Replacements in a nanobody against archaeal PilT

The target is the twitching motility protein PilT from Archaea, possibly a single domain of it: MSSKEPTKAPLPRGVIIDANVLFIPFQFGVNLTESLRELLGEGVEIIVPSSVIDELERLPGEDWRKRAALKLARRFRIVRTEGKGDRAILELAKRLKLPVVTQDKELKKRLKAEGIKVITLRERSYFVFI

The starting nanobody, numbered sequentially along its chain: EVQLVESGGGLVQPGGSLRLSCAASGRTFNTVEYGWFRQAPGKGRELVASIFTVGGITYYPDSVEGRFTISRDNAKRMVYLQMNSLRAEDTAVYYCAAAEPSETPGEFDYWGQGTQVTVSS

Computed backbone of the complex, before any changes:
Amino acid sequence: MSSKEPTKAPLPRGVIIDANVLFIPFQFGVNLTESLRELLGEGVEIIVPSSVIDELERLPGEDWRKRAALKLARRFRIVRTEGKGDRAILELAKRLKLPVVTQDKELKKRLKAEGIKVITLRERSYFVFI
Amino acid sequence: EVQLVESGGGLVQPGGSLRLSCAASGRTFNTVEYGWFRQAPGKGRELVASIFTVGGITYYPDSVEGRFTISRDNAKRMVYLQMNSLRAEDTAVYYCAAAEPSETPGEFDYWGQGTQVTVSS
């Protein structure tokens, strides 16, 4: 089958990330902005739900990696959400009609069940739709 | 197989400044984080600055924030620690360290041999 469709779907204007994605640069040296732009185009905006900020702030201790993740998150557009965890991410993705980046198997299943496109990191180096 | 060599330590008066250098060699392309640690006699080793290779995000503990600055020169494979407003309690051996990718970041895999910094009247 050809890798090209007769009509190319428009690239999404943004992409939503969960909390664990903010640790990927520190874990594996992957630049989120560059890598997501390679998949989604230069115009894509990375969106952090406010519930993800709240989640990071609630992590115990004064772990410097927590501070690094928060500092990184604040470089992106933060969008207000209600609720916590997977529910907040799912609600935001449905409302904005945007894909979600996650490594969490349970969240992947929930997103797919709602018809939301899912992006994941492969081989510690690049993002793909699944 | 990253080698790290520190330089720039010495004797300085309180309120003074020093710039430490760390030359990194070997397979540095896998490094995700560089850090500066210090260890005073009879005390544990403590992180005083770190920099992630992606995005240049830095971290400092409260004891040195506003006084110390970590930076990198990727072309020269150098990591620097600019130390200003030095105090007697900053006296220690300073170590450069590098970390490789890990599912649980927080351990540094490679260490230099250290450079002495002494802050004294």

All structures and binding effects described here are computed predictions, not measurements.

Step 1. F108E replaces a CDR3 phenylalanine that rests against target Trp64. The variant is less likely to bind, by the model, and the starting sequence remains the working design. No reliable pose emerges, but a carboxylate is probably a poor substitute for a ring against tryptophan.

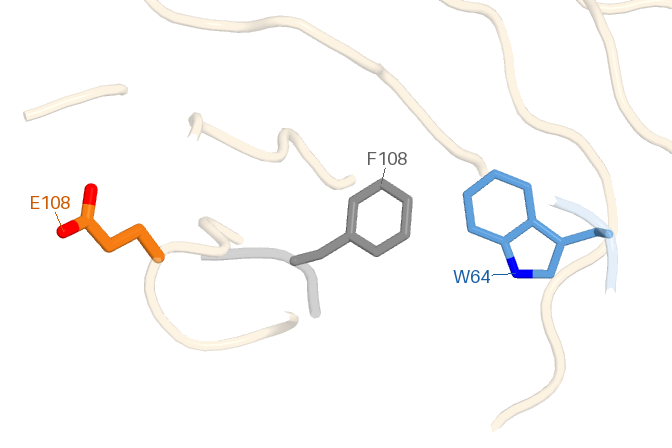
F108E overlaid on the starting pose near target Trp64, with the old side chain gray, the new one orange and target residues blue. In every panel, a dashed line is a polar contact in that particular model; the text counts only contacts that most of the models share.

Step 2. E33I changes a CDR1 glutamate that also lies against target Trp64. Predicted binding is about the same, and Glu33 stays. The isoleucine meets target Phe26 instead. Binder Tyr59 and Pro105 gain contacts, while Val54 loses target Pro25 and Phe52 trades target Trp64 and Ala68 for Pro25. These shifts may simply cancel.

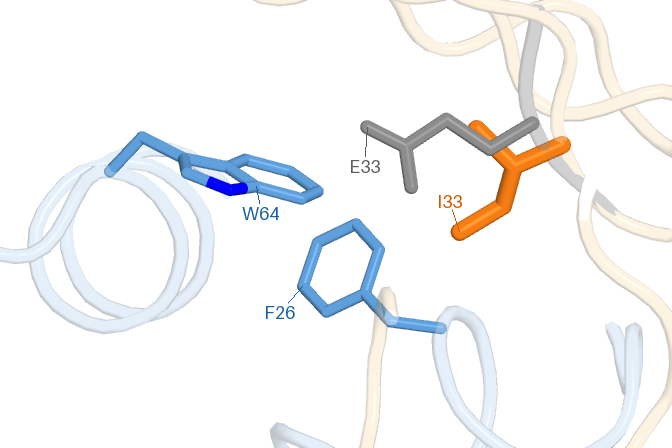
E33I with target Phe26 and Trp64.

Step 3. Y59W, P105K and F108W come together. Tyr59 in CDR2 contacts target Trp64 and Arg67; in CDR3, Pro105 contacts target Gln27 and Arg65, and Phe108 meets Trp64. The set is expected to reduce affinity and is dropped. The model cannot place it confidently. Larger rings might crowd Trp64, or the lysine might repel Arg65.

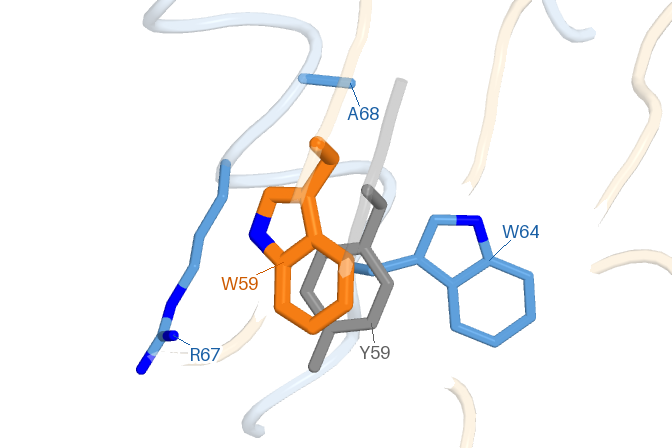
Y59W with target Trp64, Arg67 and Ala68.

Step 4. P101E, G106N and F108L all fall in CDR3, where Pro101 leans on target Phe28, Gly106 grazes target Arg65 and Phe108 covers target Trp64. The predicted effect is strongly negative, so none is kept. There is no dependable pose, though losing both a proline and a glycine could reshape the loop.

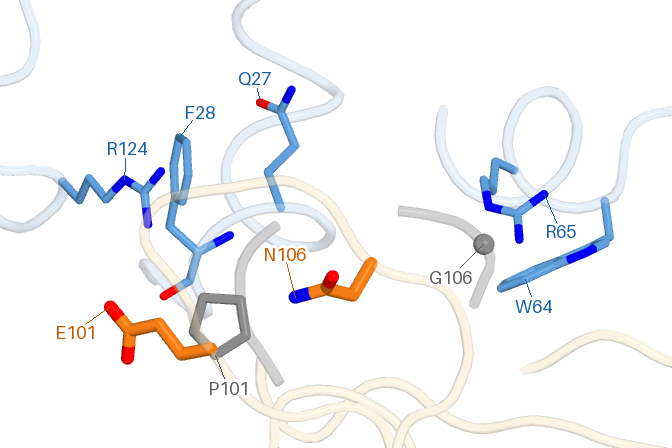
P101E and G106N overlaid on the starting pose, with target Gln27, Phe28, Trp64, Arg65 and Arg124.

Step 5. F52H and T58I in CDR2 accompany F108M. Phe52 sits among target Phe26, Trp64 and Ala68, Thr58 brushes target Lys71, and Phe108 adjoins Trp64. The combination is predicted to destabilize the complex severely and is discarded. Its pose is uncertain; removing both phenylalanines from around Trp64 plausibly weakens a nonpolar cluster.

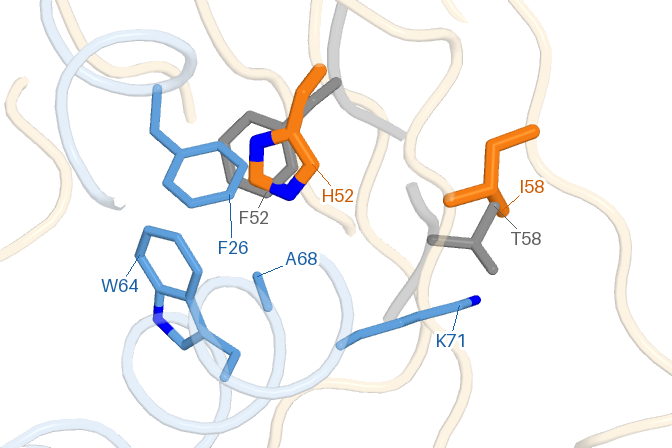
F52H and T58I with target Phe26, Trp64, Ala68 and Lys71.

Step 6. The replacements are V54T, E103Q and P105A. Val54 in CDR2 touches target Pro25, Gly29, Val30 and Asn31. Glu103 in CDR3 contacts target Phe28, hydrogen-bonds through its backbone to Gln27 and forms a salt bridge with Arg124, while Pro105 meets target Gln27 and Arg65. The set is expected to hurt badly and is not retained. No clear pose results. Glutamine cannot make the salt bridge and alanine offers less surface, but the effects cannot be separated.

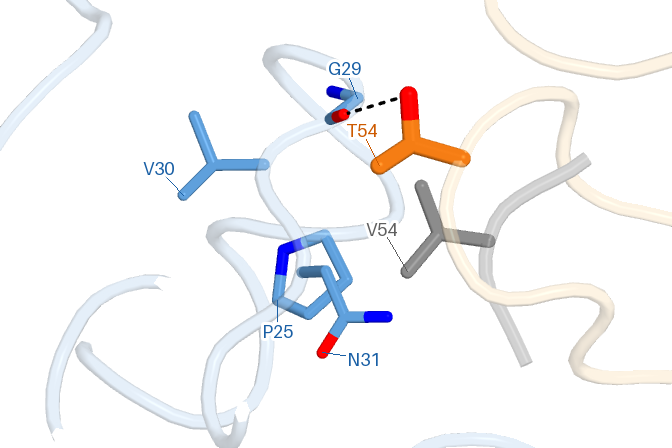
V54T with target Pro25, Gly29, Val30 and Asn31.

Step 7. E33D shortens the CDR1 side chain beside target Trp64 while keeping its charge. By the model, this variant is far less likely to bind, and Glu33 remains. No pose is trustworthy. Since isoleucine is tolerated, the site may prefer some nonpolar length to a charge held close to the backbone.

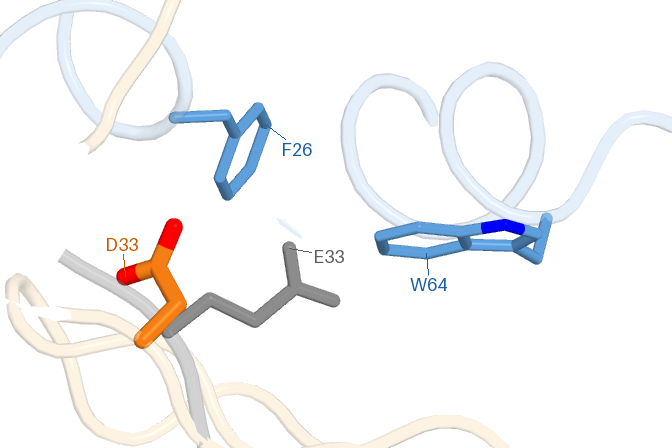
E33D overlaid on the starting pose, with target Phe26 and Trp64.

Step 8. I57Q, T58S and G106P are combined. Ile57 in CDR2 nestles against target Phe26, Ala68, Leu72 and Arg75, whereas Thr58 and Gly106 only skim target Lys71 and Arg65, respectively. Affinity is expected to fall sharply, and the working design stands. With no firm pose, the suspects include a polar amide on a largely hydrophobic patch and a proline constraining CDR3.

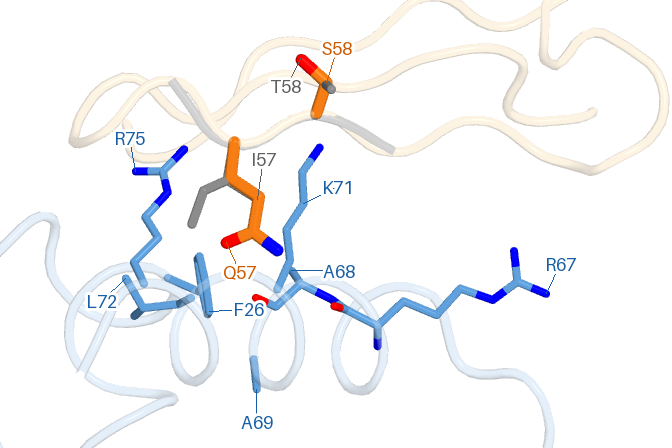
I57Q and T58S overlaid on the starting pose, with target residues including Phe26, Ala68, Lys71, Leu72 and Arg75.

Step 9. S102Q alters a CDR3 serine whose backbone hydrogen-bonds to the backbone of target Gln27. The predicted effect is neutral, and the serine is kept. Glutamine makes the same bond, which likely explains the tolerance: the contact does not use the side chain.

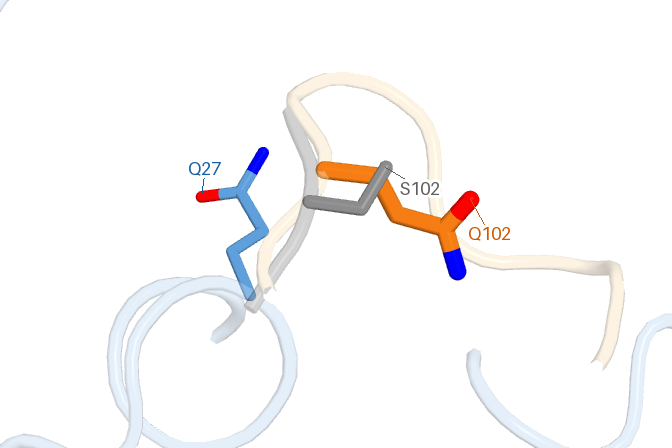
S102Q with target Gln27.

Step 10. V32K in CDR1 joins S102N and E103H. Val32 touches target Phe28, Ser102 bonds to target Gln27, and Glu103 engages both of those and target Arg124. Together the replacements are predicted to destabilize the complex greatly, and they are set aside. The model settles on no pose. A charge beside Phe28 or the missing salt bridge could be responsible.

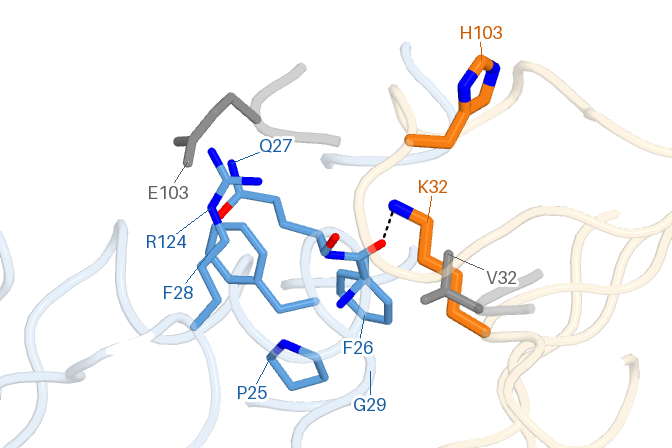
V32K and E103H with target residues including Gln27, Phe28 and Arg124.

Step 11. S50E, F52L and V54I all lie in CDR2. Ser50 is at the edge of target Trp64, Phe52 contacts target Phe26, Trp64 and Ala68, and Val54 lies along target Pro25 and Gly29 to Asn31. The model finds binding much less likely, so the set is dropped. The pose is unresolved, but adding a charge while removing a ring may suit the surroundings of Trp64 poorly.

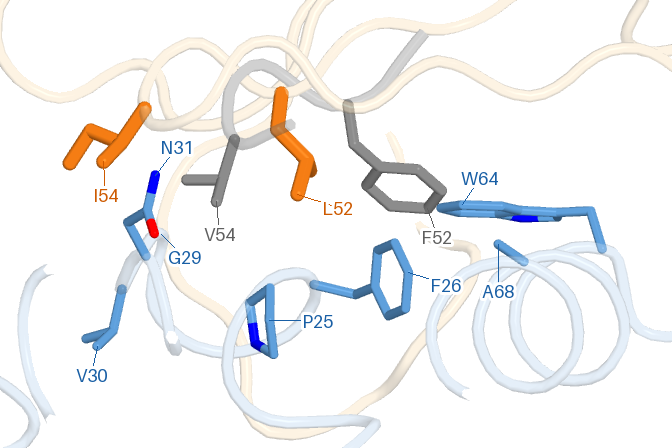
V54I and F52L with target residues including Pro25, Phe26, Gly29, Trp64 and Ala68.

Step 12. S50D and T58N change residues in slight contact with target Trp64 and Lys71, respectively, and E103V replaces the partner of target Arg124. A large negative effect is predicted, and nothing is carried forward. No convincing pose appears. An acid near Trp64 and the loss of the salt bridge are again both candidates.

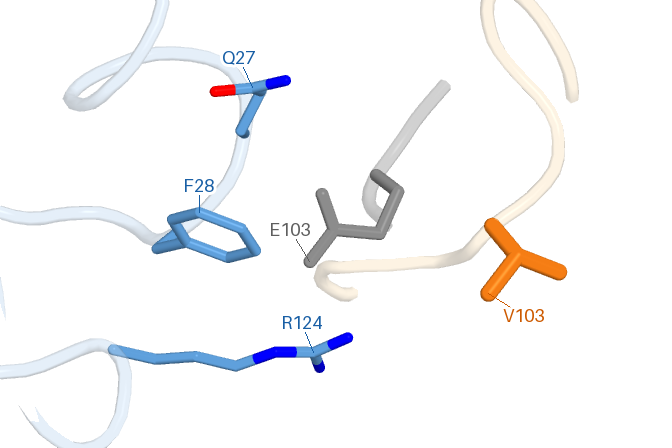
E103V overlaid on the starting pose, with target Gln27, Phe28 and Arg124.

Step 13. P105L replaces the CDR3 proline that touches target Gln27 and Arg65. It is expected to enhance affinity, and the variant becomes the working design. Leucine keeps those contacts and also reaches target Phe23 and Phe26, although binder Glu33 no longer lies against Trp64. The longer hydrophobic side chain probably covers aromatic surface that proline leaves open.

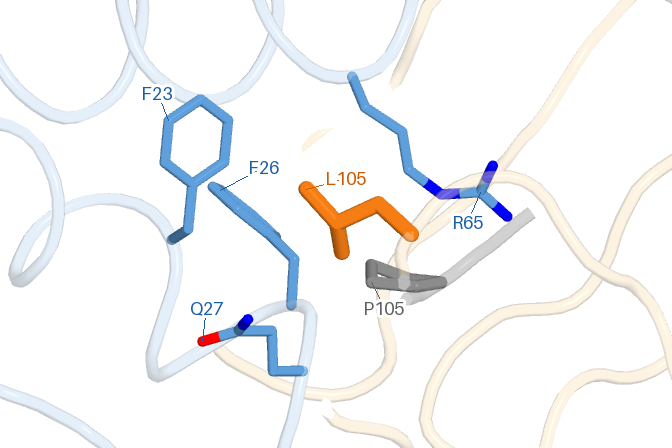
P105L with target Phe23, Phe26, Gln27 and Arg65.

Step 14. I57T changes the CDR2 isoleucine, which in the working design contacts target Phe26, Ala68, Lys71, Leu72 and Arg75. This is expected to hurt considerably, and Ile57 stays. There is no reliable pose. Threonine is smaller and more polar, so the result suggests a need for hydrophobic bulk, consistent with the glutamine variant in step 8.

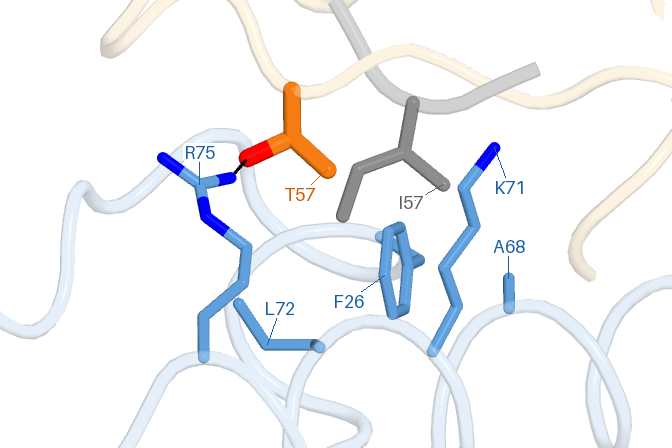
I57T with target Phe26, Ala68, Lys71, Leu72 and Arg75.

Step 15. T31I, V54T and G55Y are made together. Thr31 in CDR1 has no lasting target contact, Val54 touches target Pro25 and Gly29 to Asn31, and Gly55 in CDR2 hydrogen-bonds through its backbone to target Arg75. The set is predicted to stabilize the complex greatly, and all three join Leu105 in the working design. Tyr55 keeps the Arg75 bond and lies against target Pro25, Asn31, Leu72 and Phe76. It also hydrogen-bonds to target Asn31 and Thr33 and to the backbone of Leu32 and Thr33. Thr54 gives up target Val30 but bonds to the backbone of Gly29, while Ile31 still makes no lasting contact. The CDR2 pair probably suits this mixed polar and nonpolar site, though no replacement is isolated. V54T also appears in step 6, so its value may depend on its companions.

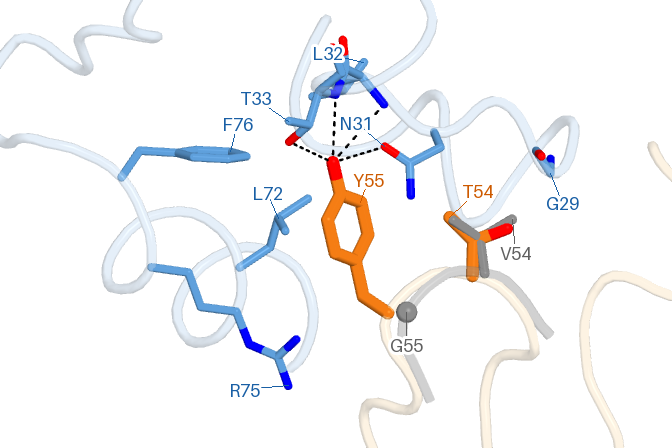
G55Y and V54T with target Gly29, Asn31, Leu32, Thr33, Leu72, Arg75 and Phe76.

Step 16. V32M and P101S change residues resting on target Phe28, and F108Y adds a hydroxyl to the ring against target Trp64. The variant is much less likely to bind, by the model, and is not adopted. Met32 and Ser101 still meet Phe28, Met32 adds target Gly29, and binder Glu103 gains side-chain packing with Arg124. Tyr108 only grazes target Trp64 and Arg65. Weaker ring contact or a looser CDR3 may contribute, but the contacts do not explain so large a change.

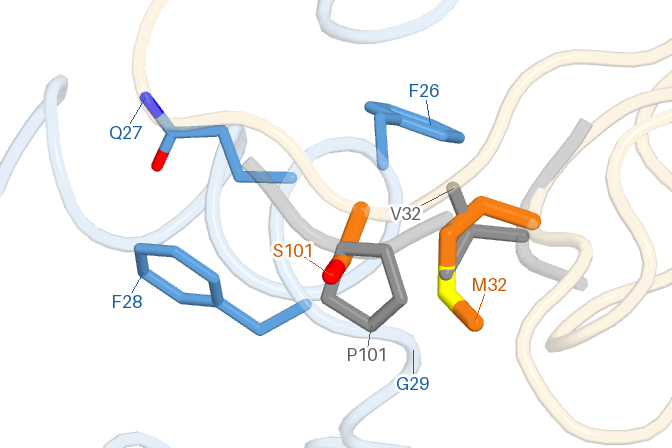
V32M and P101S with target Phe26, Gln27, Phe28 and Gly29.

The best design overall comes from step 15 and carries T31I, V54T, G55Y and P105L: EVQLVESGGGLVQPGGSLRLSCAASGRTFNIVEYGWFRQAPGKGRELVASIFTTYGITYYPDSVEGRFTISRDNAKRMVYLQMNSLRAEDTAVYYCAAAEPSETLGEFDYWGQGTQVTVSS

It is far more likely to bind than the starting nanobody, by the model, though confidence in its interface is only moderate.

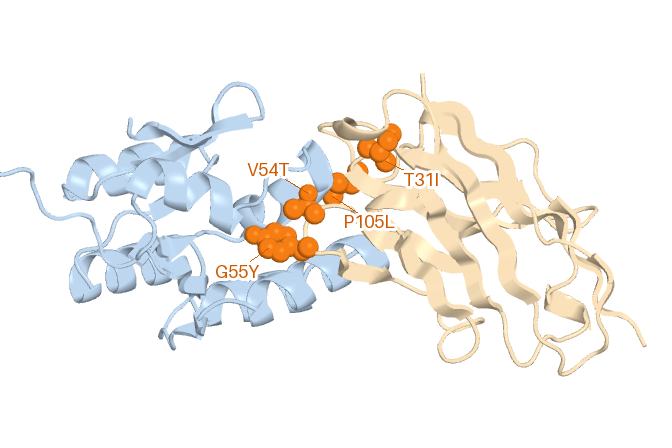
The final complex, with the target pale blue, the binder pale orange and side chains that differ from the start as orange spheres.

The predictions favor a binder that covers this target's exposed aromatic residues. Hydrophobic bulk at binder positions 57 and 105 has the clearest support: isoleucine against target Phe26, Ala68 and Leu72, and leucine reaching target Phe23 and Phe26. Binder Phe52, Tyr59, Phe108 and framework Leu47 surround target Trp64, while Val32 and Pro101 cover target Phe28.

Polar groups are favored where they find partners. Binder Thr54 and Tyr55, supported only as part of a set, hydrogen-bond along the target from Gly29 to Thr33. Glu103 pairs with target Arg124, and in the final model Glu33 bonds to target Trp64 and pairs with Arg65. Position 102 contributes its backbone and accepts serine or glutamine.

The predictions argue against aspartate at binder position 33, threonine at 57 and glutamate at 108. Acids at 50 and replacements of Phe52, Pro101 or Glu103 also look unfavorable, although these appear only in combinations.